Engineer: The target is a CesT family type III secretion system chaperone from Ottowia thiooxydans. The site spans a helical face and the neighbouring strands and loops.

Target sequence: MKPAILADHPGFQRLVDSLGCPLVLSTPRSFDLVFEGGLPVTVSLHPNDLEVAIDVWCYDAAPHKAQVRRNIVKSLLMLNHAALTEQAVRIGMDSRGLILLHGSQVLEGLQGTSFLNWLTQLVEQGRRIRTLLNTYEEEPDSQTRAAHPRGALLH

Starting minibinder, 66 residues: SIEEKLKEKGFDPELVEETIEVLKELAKEKNLKLRIIFDDNELKIEDSKYKISYGLFFPDKYELEE

Modelled complex:
């Protein structure tokens, strides 16, 4: 299938071309990448046609019990506060329980090396988030006792 | 309302309610007077005393993908 929308947006097409690798388009306005370390990345053209967004998919919280997911959400809120001193970077979660790192920038002037540097930085930050959240899997009981007096009585 | 805006965007109401409950719990633990805001796909609380916010981003587009 030929992506006609990419052909209709020279700035986004130029960005895609700057990567120099085969891409799999997930929609006419987005494509996916897999970086070393197994982090999926989605790059999207914002509906306003002026911005590009990067989503780094860091962690799947869906397998956890509800109380563990609540503890993860609380930790993400605390972590996101620390990261908010760096503009345009946000930690999020979708309805499936997938945790992501989101950044966006104006597409004009974002070309070549500057895009690749930005993408690399976000992927590296995403890896750090995944590493942190994997620690929750390794210490579920200690997190429960530290966060709530008797909230996780059952395990 | 925040819930009405999130339903318009197709977000999962249970995820939003869970996040709001955690935000309220966090506000109590920190003993902060906080204001809940939904802005630019981010649900957050702000503490004007410390000029601090805690938040979570909810992506616009998600669909059942398997």
């Amino acid at each position: 299938m030929k992506p006609a929308i990419l052909a209709d947006h020279p700035g986004f097409q130029r960005l895609v071309d700057s990567l120099g690798c085969p891409l799999v388009l997930s929609t006419p306005r987005s494509f996916d990448l897999v970086f070393e370390g197994g982090l999926p990345v989605t790059v999207s053209l914002h509906p306003n046609d002026l911005e590009v967004a990067i989503d780094v998919w860091c962690y799947d919280a869906a397998p956890h019990k509800a109380q563990v997911r609540r503890n993860i959400v609380k930790s993400l809120l605390m972590l996101n506060h620390a990261a908010l001193t760096e503009q345009a970077v946000r930690i999020g979660m979708d309805s499936r329980g997938l945790i992501l790192l989101h950044g966006s920038q104006v597409l004009e002037g974002l070309q070549g090396t500057s895009f690749l540097n930005w993408l690399t930085q976000l992927v590296e930050q995403g890896r750090r988030i995944r590493t942190l959240l994997n620690t929750y899997e390794e210490e579920p009981d200690s997190q429960t006792r530290a966060a709530h007096p008797r909230g996780a009585l059952l395990h | 309302s925040i819930e009405e805006k999130l339903k318009e965007k197709g977000f999962d109401p249970e995820l939003v309610e869970e996040t709001i409950e955690v935000l309220k719990e966090l506000a109590k633990e920190k003993n902060l007077k906080l204001r809940i805001i939904f802005d630019d796909n981010e649900l957050k609380i702000e503490d004007s005393k410390y000029k601090i916010s805690y938040g979570l981003f909810f992506p616009d587009k998600y669909e059942l993908e398997e």

Analyst: All structures and binding outcomes here are computed, not measured.

Engineer: Does Lys30Ile/Ile52Tyr reduce the binder's predicted affinity?

Analyst: Yes, predicted affinity decreases. Binder Lys30, in helix 2, originally rests against target Met78, and loop residue Ile52 against target His81. The variant has no reliable placement, so neither edit can be singled out.

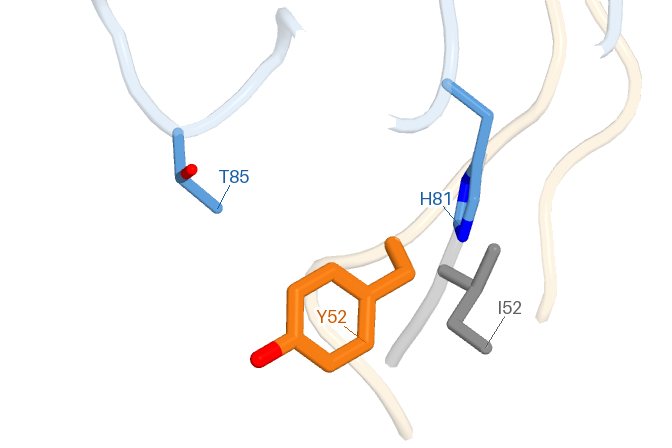
Ile52Tyr near target His81 and Thr85, with the old side chain gray, the new one orange and target residues blue. Dashes in these pictures mark polar contacts in a single prediction; the text follows the consensus of the predictions, so the two can differ.

Engineer: How does Asp12Asn/Leu15Ile/Val22Met/Leu23Phe alter recognition of the target?

Analyst: Predicted recognition worsens. Binder Asp12 and Leu15 only graze the target, but Val22 and Leu23 in helix 2 both meet target Leu77. Larger side chains may crowd that helical face, though the new arrangement is uncertain.

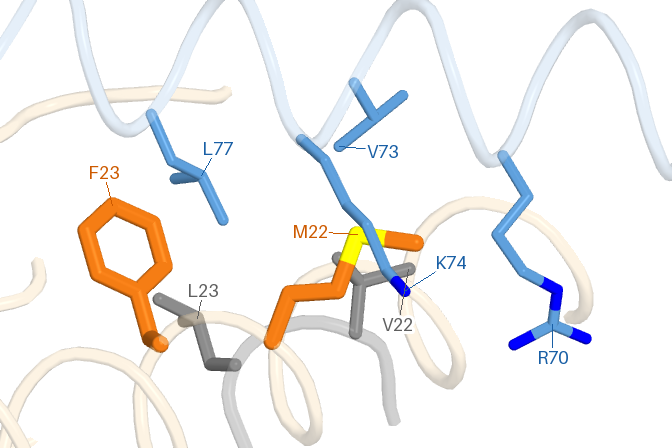
Val22Met/Leu23Phe beside target Arg70, Val73, Lys74 and Leu77.

Engineer: If Tyr50Asp/Pro59Lys were made, would it be expected to lose grip?

Analyst: No, its predicted grip tightens, and it becomes the best design so far. Binder loop residue Pro59 touches target Met93, Asp94 and Leu100. Lysine keeps the latter two contacts, reaches target Trp57, forms a salt bridge with Asp55 and makes a backbone hydrogen bond with Met93. That probably outweighs packing lost at binder Ile52 and Leu56. Position 50 makes no steady contact either way, but may still contribute.

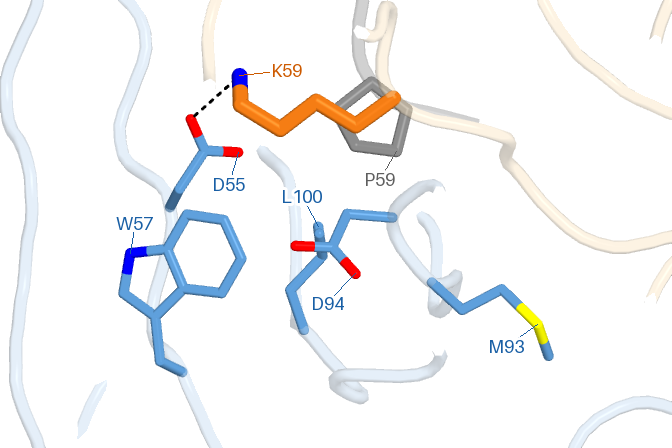
Pro59Lys among target Asp55, Trp57, Met93, Asp94 and Leu100.

Engineer: Assuming Asp40Asn/Leu56Gln were built, would it beat that design?

Analyst: Probably not; its predicted binding falls short. The binder's loop at Asp40 loses a salt bridge and hydrogen bond to target Arg90. In strand 3, Leu56 lies against target Leu76 and Gly92, whereas glutamine only brushes Gly92, and the binder shifts. A polar amide may suit this greasy patch poorly.

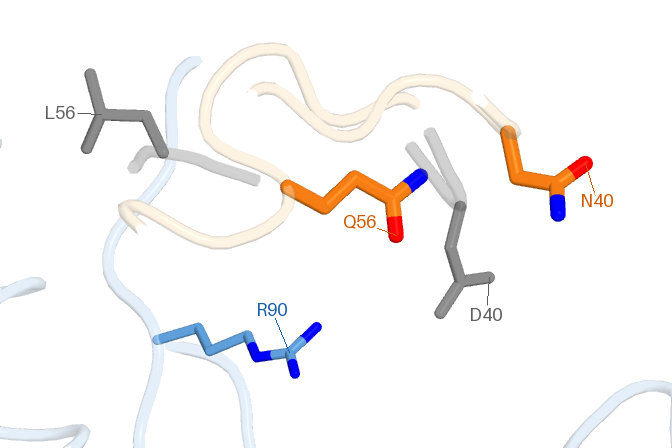
Asp40Asn/Leu56Gln with target Arg90, the old binder laid onto the new pose.

Engineer: Does Leu26Ile/Glu29Ser/Leu56Ile/Glu66Leu reduce modelled affinity?

Analyst: Yes, modelled affinity drops. In binder helix 2, Ile26 still meets target Leu77 and Met78, but Ser29 loses glutamate's salt bridge to Lys74. Binder Ile56 keeps target Leu76 and trades Gly92 for Leu77 and Met93, while the terminal Leu66 grazes target Arg96. The lost charge pair or altered strand packing could be responsible.

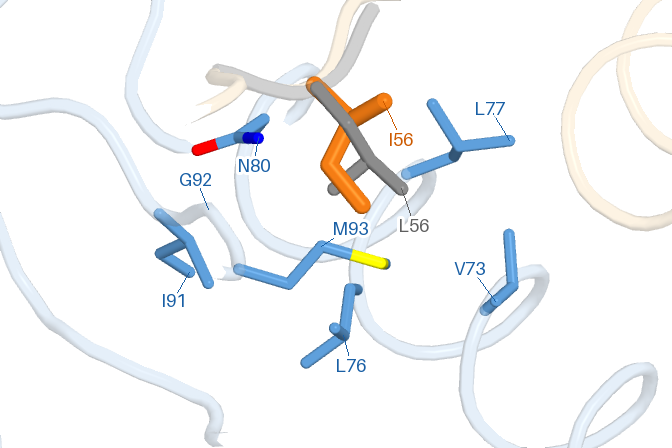
Leu56Ile among target Leu76, Leu77, Gly92 and Met93.

Engineer: How does Leu15Asn/Phe57Asn change recognition?

Analyst: Predicted recognition worsens greatly. Binder Leu15 touches target Met93. Phe57, in binder strand 3, lies against target Arg90, Gly92, Leu100 and His102, its backbone pairing with Ile91 and Met93. With two small polar replacements, no dependable complex emerges, plausibly because hydrophobic burial is lost.

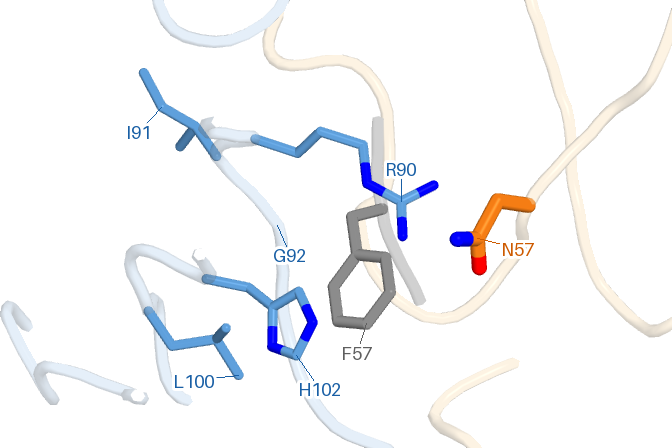
Phe57Asn laid onto the earlier pose, near target Arg90, Gly92, Leu100 and His102.

Engineer: Would a Leu26Val/Leu56Asn variant be expected to lose grip?

Analyst: Yes, its predicted grip loosens sharply, and its placement is unresolved. Valine shortens the binder side chain facing target Leu77 and Met78, and asparagine puts a polar group where leucine meets target Leu76. Both may weaken hydrophobic packing.

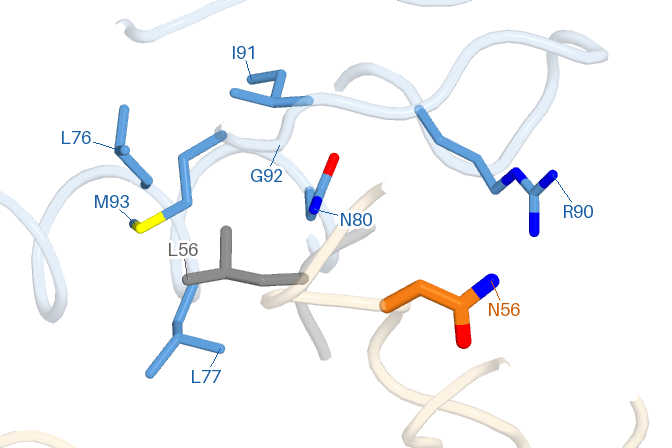
Leu56Asn laid onto the earlier pose, near target Leu76, Gly92 and Met93.

Engineer: Would Gly55Pro/Lys59Ile beat the best design so far?

Analyst: Probably not; predicted binding falls far short, with no trustworthy pose. Binder Gly55, in strand 3, hydrogen-bonds through its backbone to target Asn80. Proline restricts the backbone and lacks an amide hydrogen, while isoleucine cannot replace lysine's salt bridge to target Asp55. Either could matter.

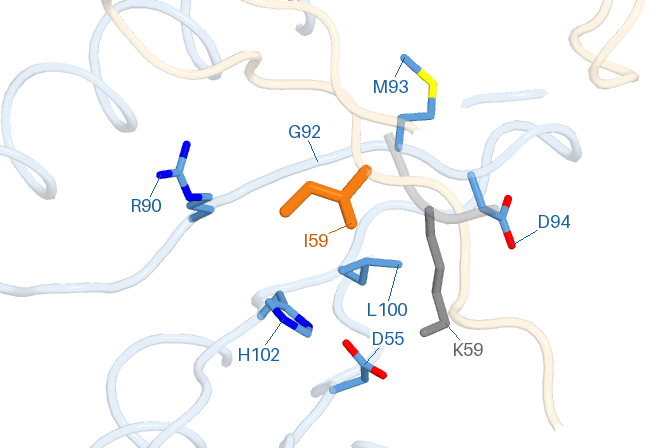
Lys59Ile near target Asp55, Met93, Asp94 and Leu100.

Engineer: Does Gly10Asp/Leu15Ile lower predicted affinity?

Analyst: No, predicted affinity seems steady, and the edits are not kept. Binder loop position 10 skims target Ser95 either way. Ile15 retains leucine's contact with target Met93 and adds Arg96 and Gly97, so extra contacts need not bring a gain.

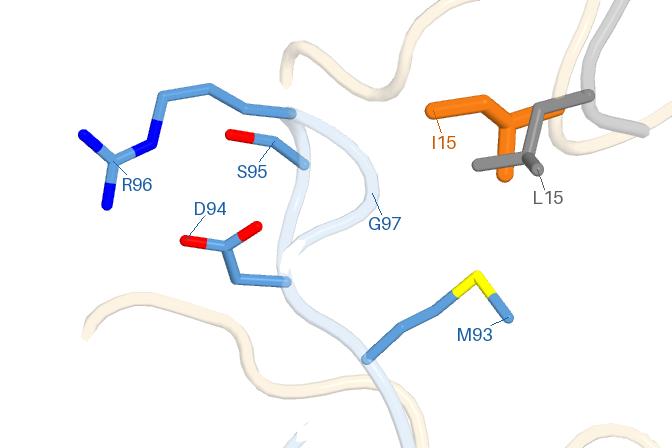
Leu15Ile beside target Met93, Arg96 and Gly97.

Engineer: How does Phe11Ala/Ile52Leu/Leu56Met/Glu66Arg affect recognition?

Analyst: Computed recognition worsens. Alanine removes the binder loop's ring from against target Asp94 and Ser95, and methionine puts a more flexible chain at the contact with target Leu76. Binder positions 52 and 66 have little contact to lose. The variant cannot be placed reliably, so the cause stays open.

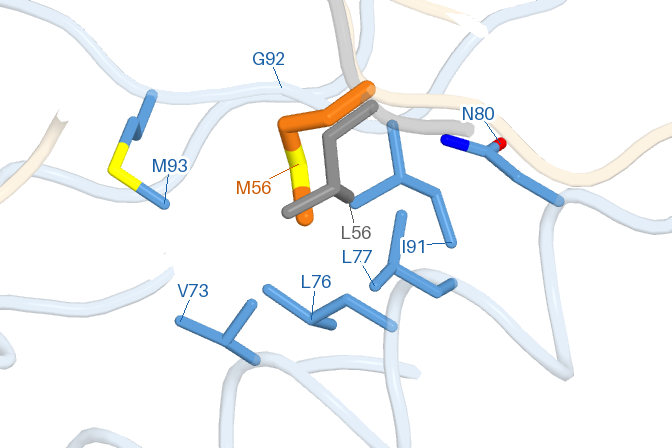
Leu56Met among target Leu76, Leu77, Gly92 and Met93.

Engineer: If Thr19Glu/Lys59Met were made, would its modelled grip loosen?

Analyst: Yes, it is predicted to loosen. In binder helix 2, Thr19 grazes target Val73, while Glu19 reaches target Leu77. Met59 holds none of lysine's contacts, and binder Asp40 parts from target Arg90. Methionine is about as long as lysine, which suggests that charge matters there.

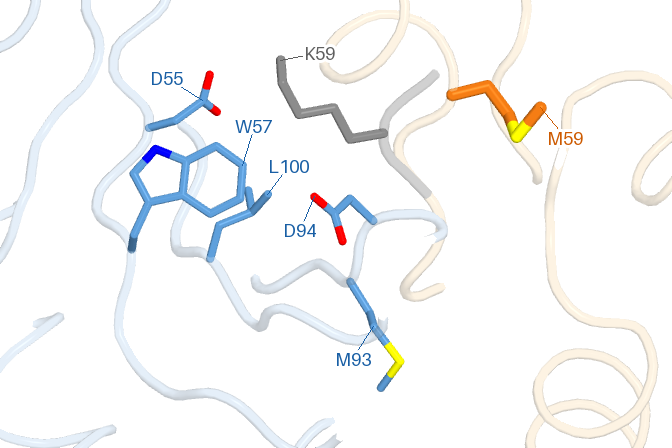
Lys59Met near target Asp55, Trp57, Asp94 and Leu100.

Engineer: Assuming Asp40Asn/Ile52Lys/Leu56Thr/Leu64Met were built, would it come out ahead?

Analyst: Probably not; predicted binding is far poorer, with no settled arrangement. The edits affect residues that meet target Arg90, His81, Leu76 and, from binder helix 3, Asp94. Small, polar threonine may cover target Leu76 poorly, but this step cannot isolate that.

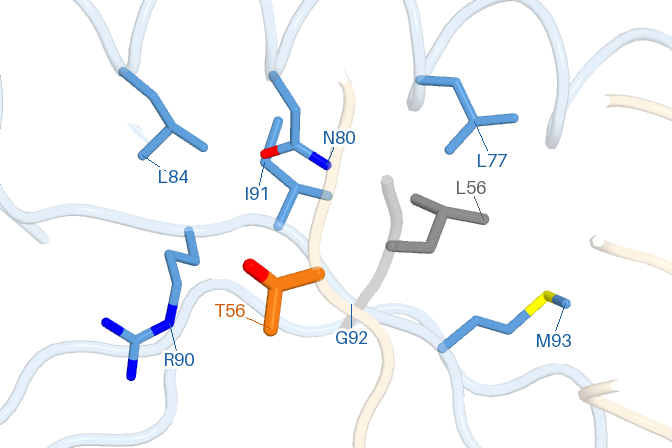
Leu56Thr near target Leu77, Asn80, Gly92 and Met93.

Engineer: Does Leu26Ile/Asp40Asn/Glu63Asp/Glu66Asn reduce computed affinity?

Analyst: No, computed affinity increases, and all four edits carry forward. Binder Ile26 keeps target Leu77 and Met78, Asn66 gains target Thr27, and Thr19 settles against target Val73. Position 63, in binder helix 3, has no steady contact before or after. Asn40 gives up the bonds to target Arg90, so those appear dispensable here. No single edit can take the credit.

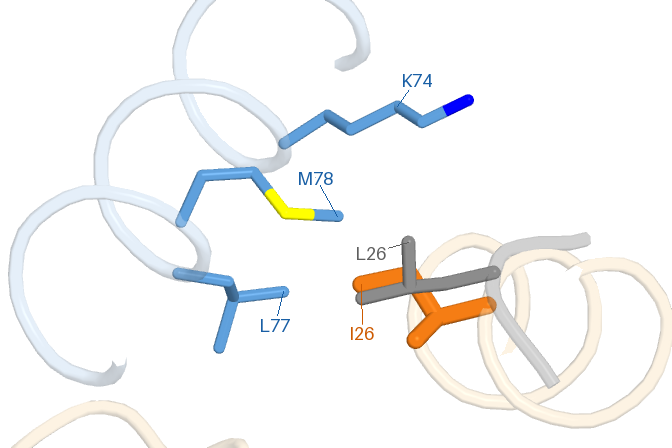
Leu26Ile beside target Lys74, Leu77 and Met78.

Engineer: How does Ile26Trp/Ser53Tyr alter recognition?

Analyst: Predicted recognition becomes much worse. Binder loop position 53 keeps its backbone hydrogen bond to target His81. Trp26 retains target Leu77 but swaps Met78 for Lys74, and binder Thr19, Val22 and Tyr54 each lose a contact with that helix. The bulky ring may wedge the surfaces apart.

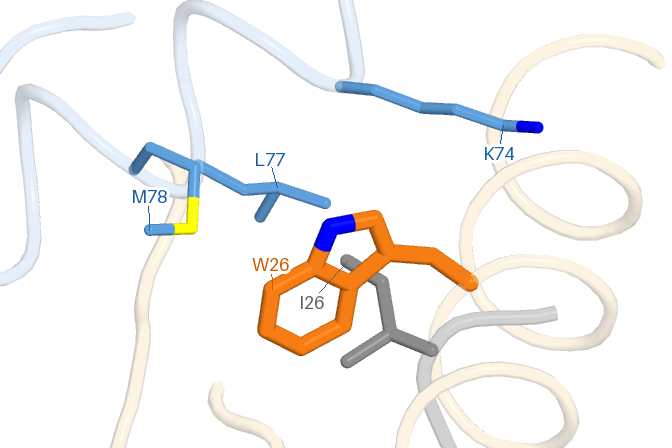
Ile26Trp beside target Lys74, Leu77 and Met78.

Engineer: Would Lys59Arg/Asn66Val be expected to lose grip?

Analyst: Yes, its predicted grip loosens. Binder Arg59 preserves the salt bridge to target Asp55 but loses Trp57, and Val66 loses target Thr27. Either loss may count; keeping the positive charge is not enough for this variant.

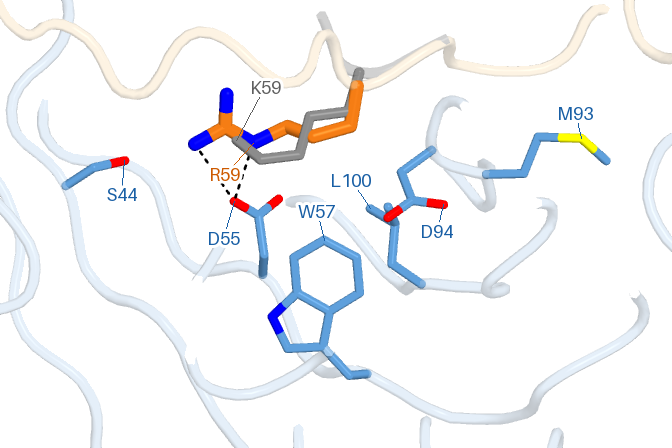
Lys59Arg among target Asp55, Trp57, Asp94 and Leu100.

Engineer: Would Glu14Met/Phe58Met beat the best design so far?

Analyst: Most likely, yes; predicted binding improves, and both edits are kept. In binder helix 2, Glu14 forms a salt bridge with target Arg69, which methionine merely brushes. Position 58, in strand 3, only skims target Met93 either way. These contacts do not explain the gain.

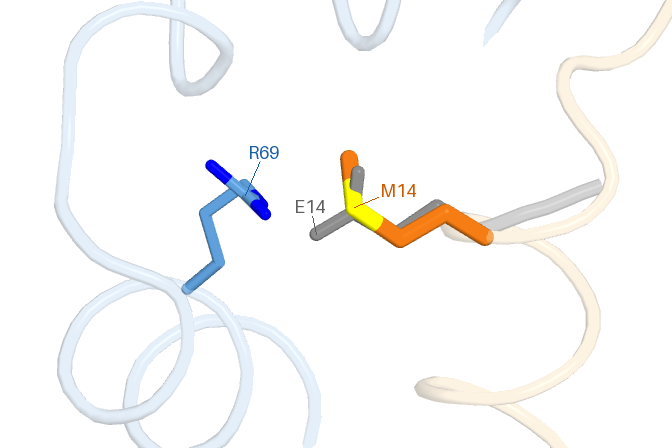
Glu14Met beside target Arg69.

Engineer: Which design is best overall?

Analyst: The one carrying Glu14Met/Leu26Ile/Asp40Asn/Tyr50Asp/Phe58Met/Pro59Lys/Glu63Asp/Glu66Asn. It is predicted to bind far better than the start, with a confidently modelled interface.

Final sequence: SIEEKLKEKGFDPMLVEETIEVLKEIAKEKNLKLRIIFDNNELKIEDSKDKISYGLFMKDKYDLEN

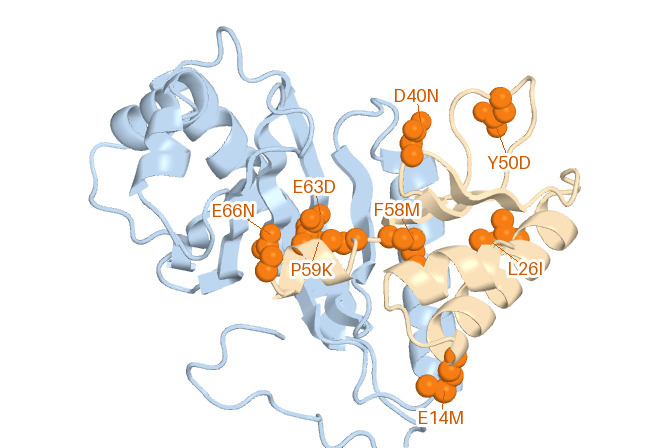
The final complex, with the target pale blue, the binder pale orange and side chains that differ from the start as orange spheres.

Engineer: What does this target want from a binder?

Analyst: The predictions favor a binder strand that pairs with the backbone of target Ile91 and Met93. Along it, they favor Gly55 by target Asn80, Leu56 against target Leu76, and aromatic Phe57 over target Leu100 and His102. Just beyond, Lys59 offers both a charge for target Asp55 and a long chain for target Trp57.

On binder helix 2, they favor moderately sized hydrophobic residues, Val22, Leu23 and Ile26, around target Leu77, with Glu18 pairing with target Arg69, and Glu25 and Glu29 with target Lys74.

They argue against added bulk at binder positions 22, 23 and 26, proline at 55, polar residues at 56 or 57, and replacing Lys59. Even variants with isoleucine or methionine at 56 fare worse. Every step combines edits, so these preferences for individual positions remain inferences.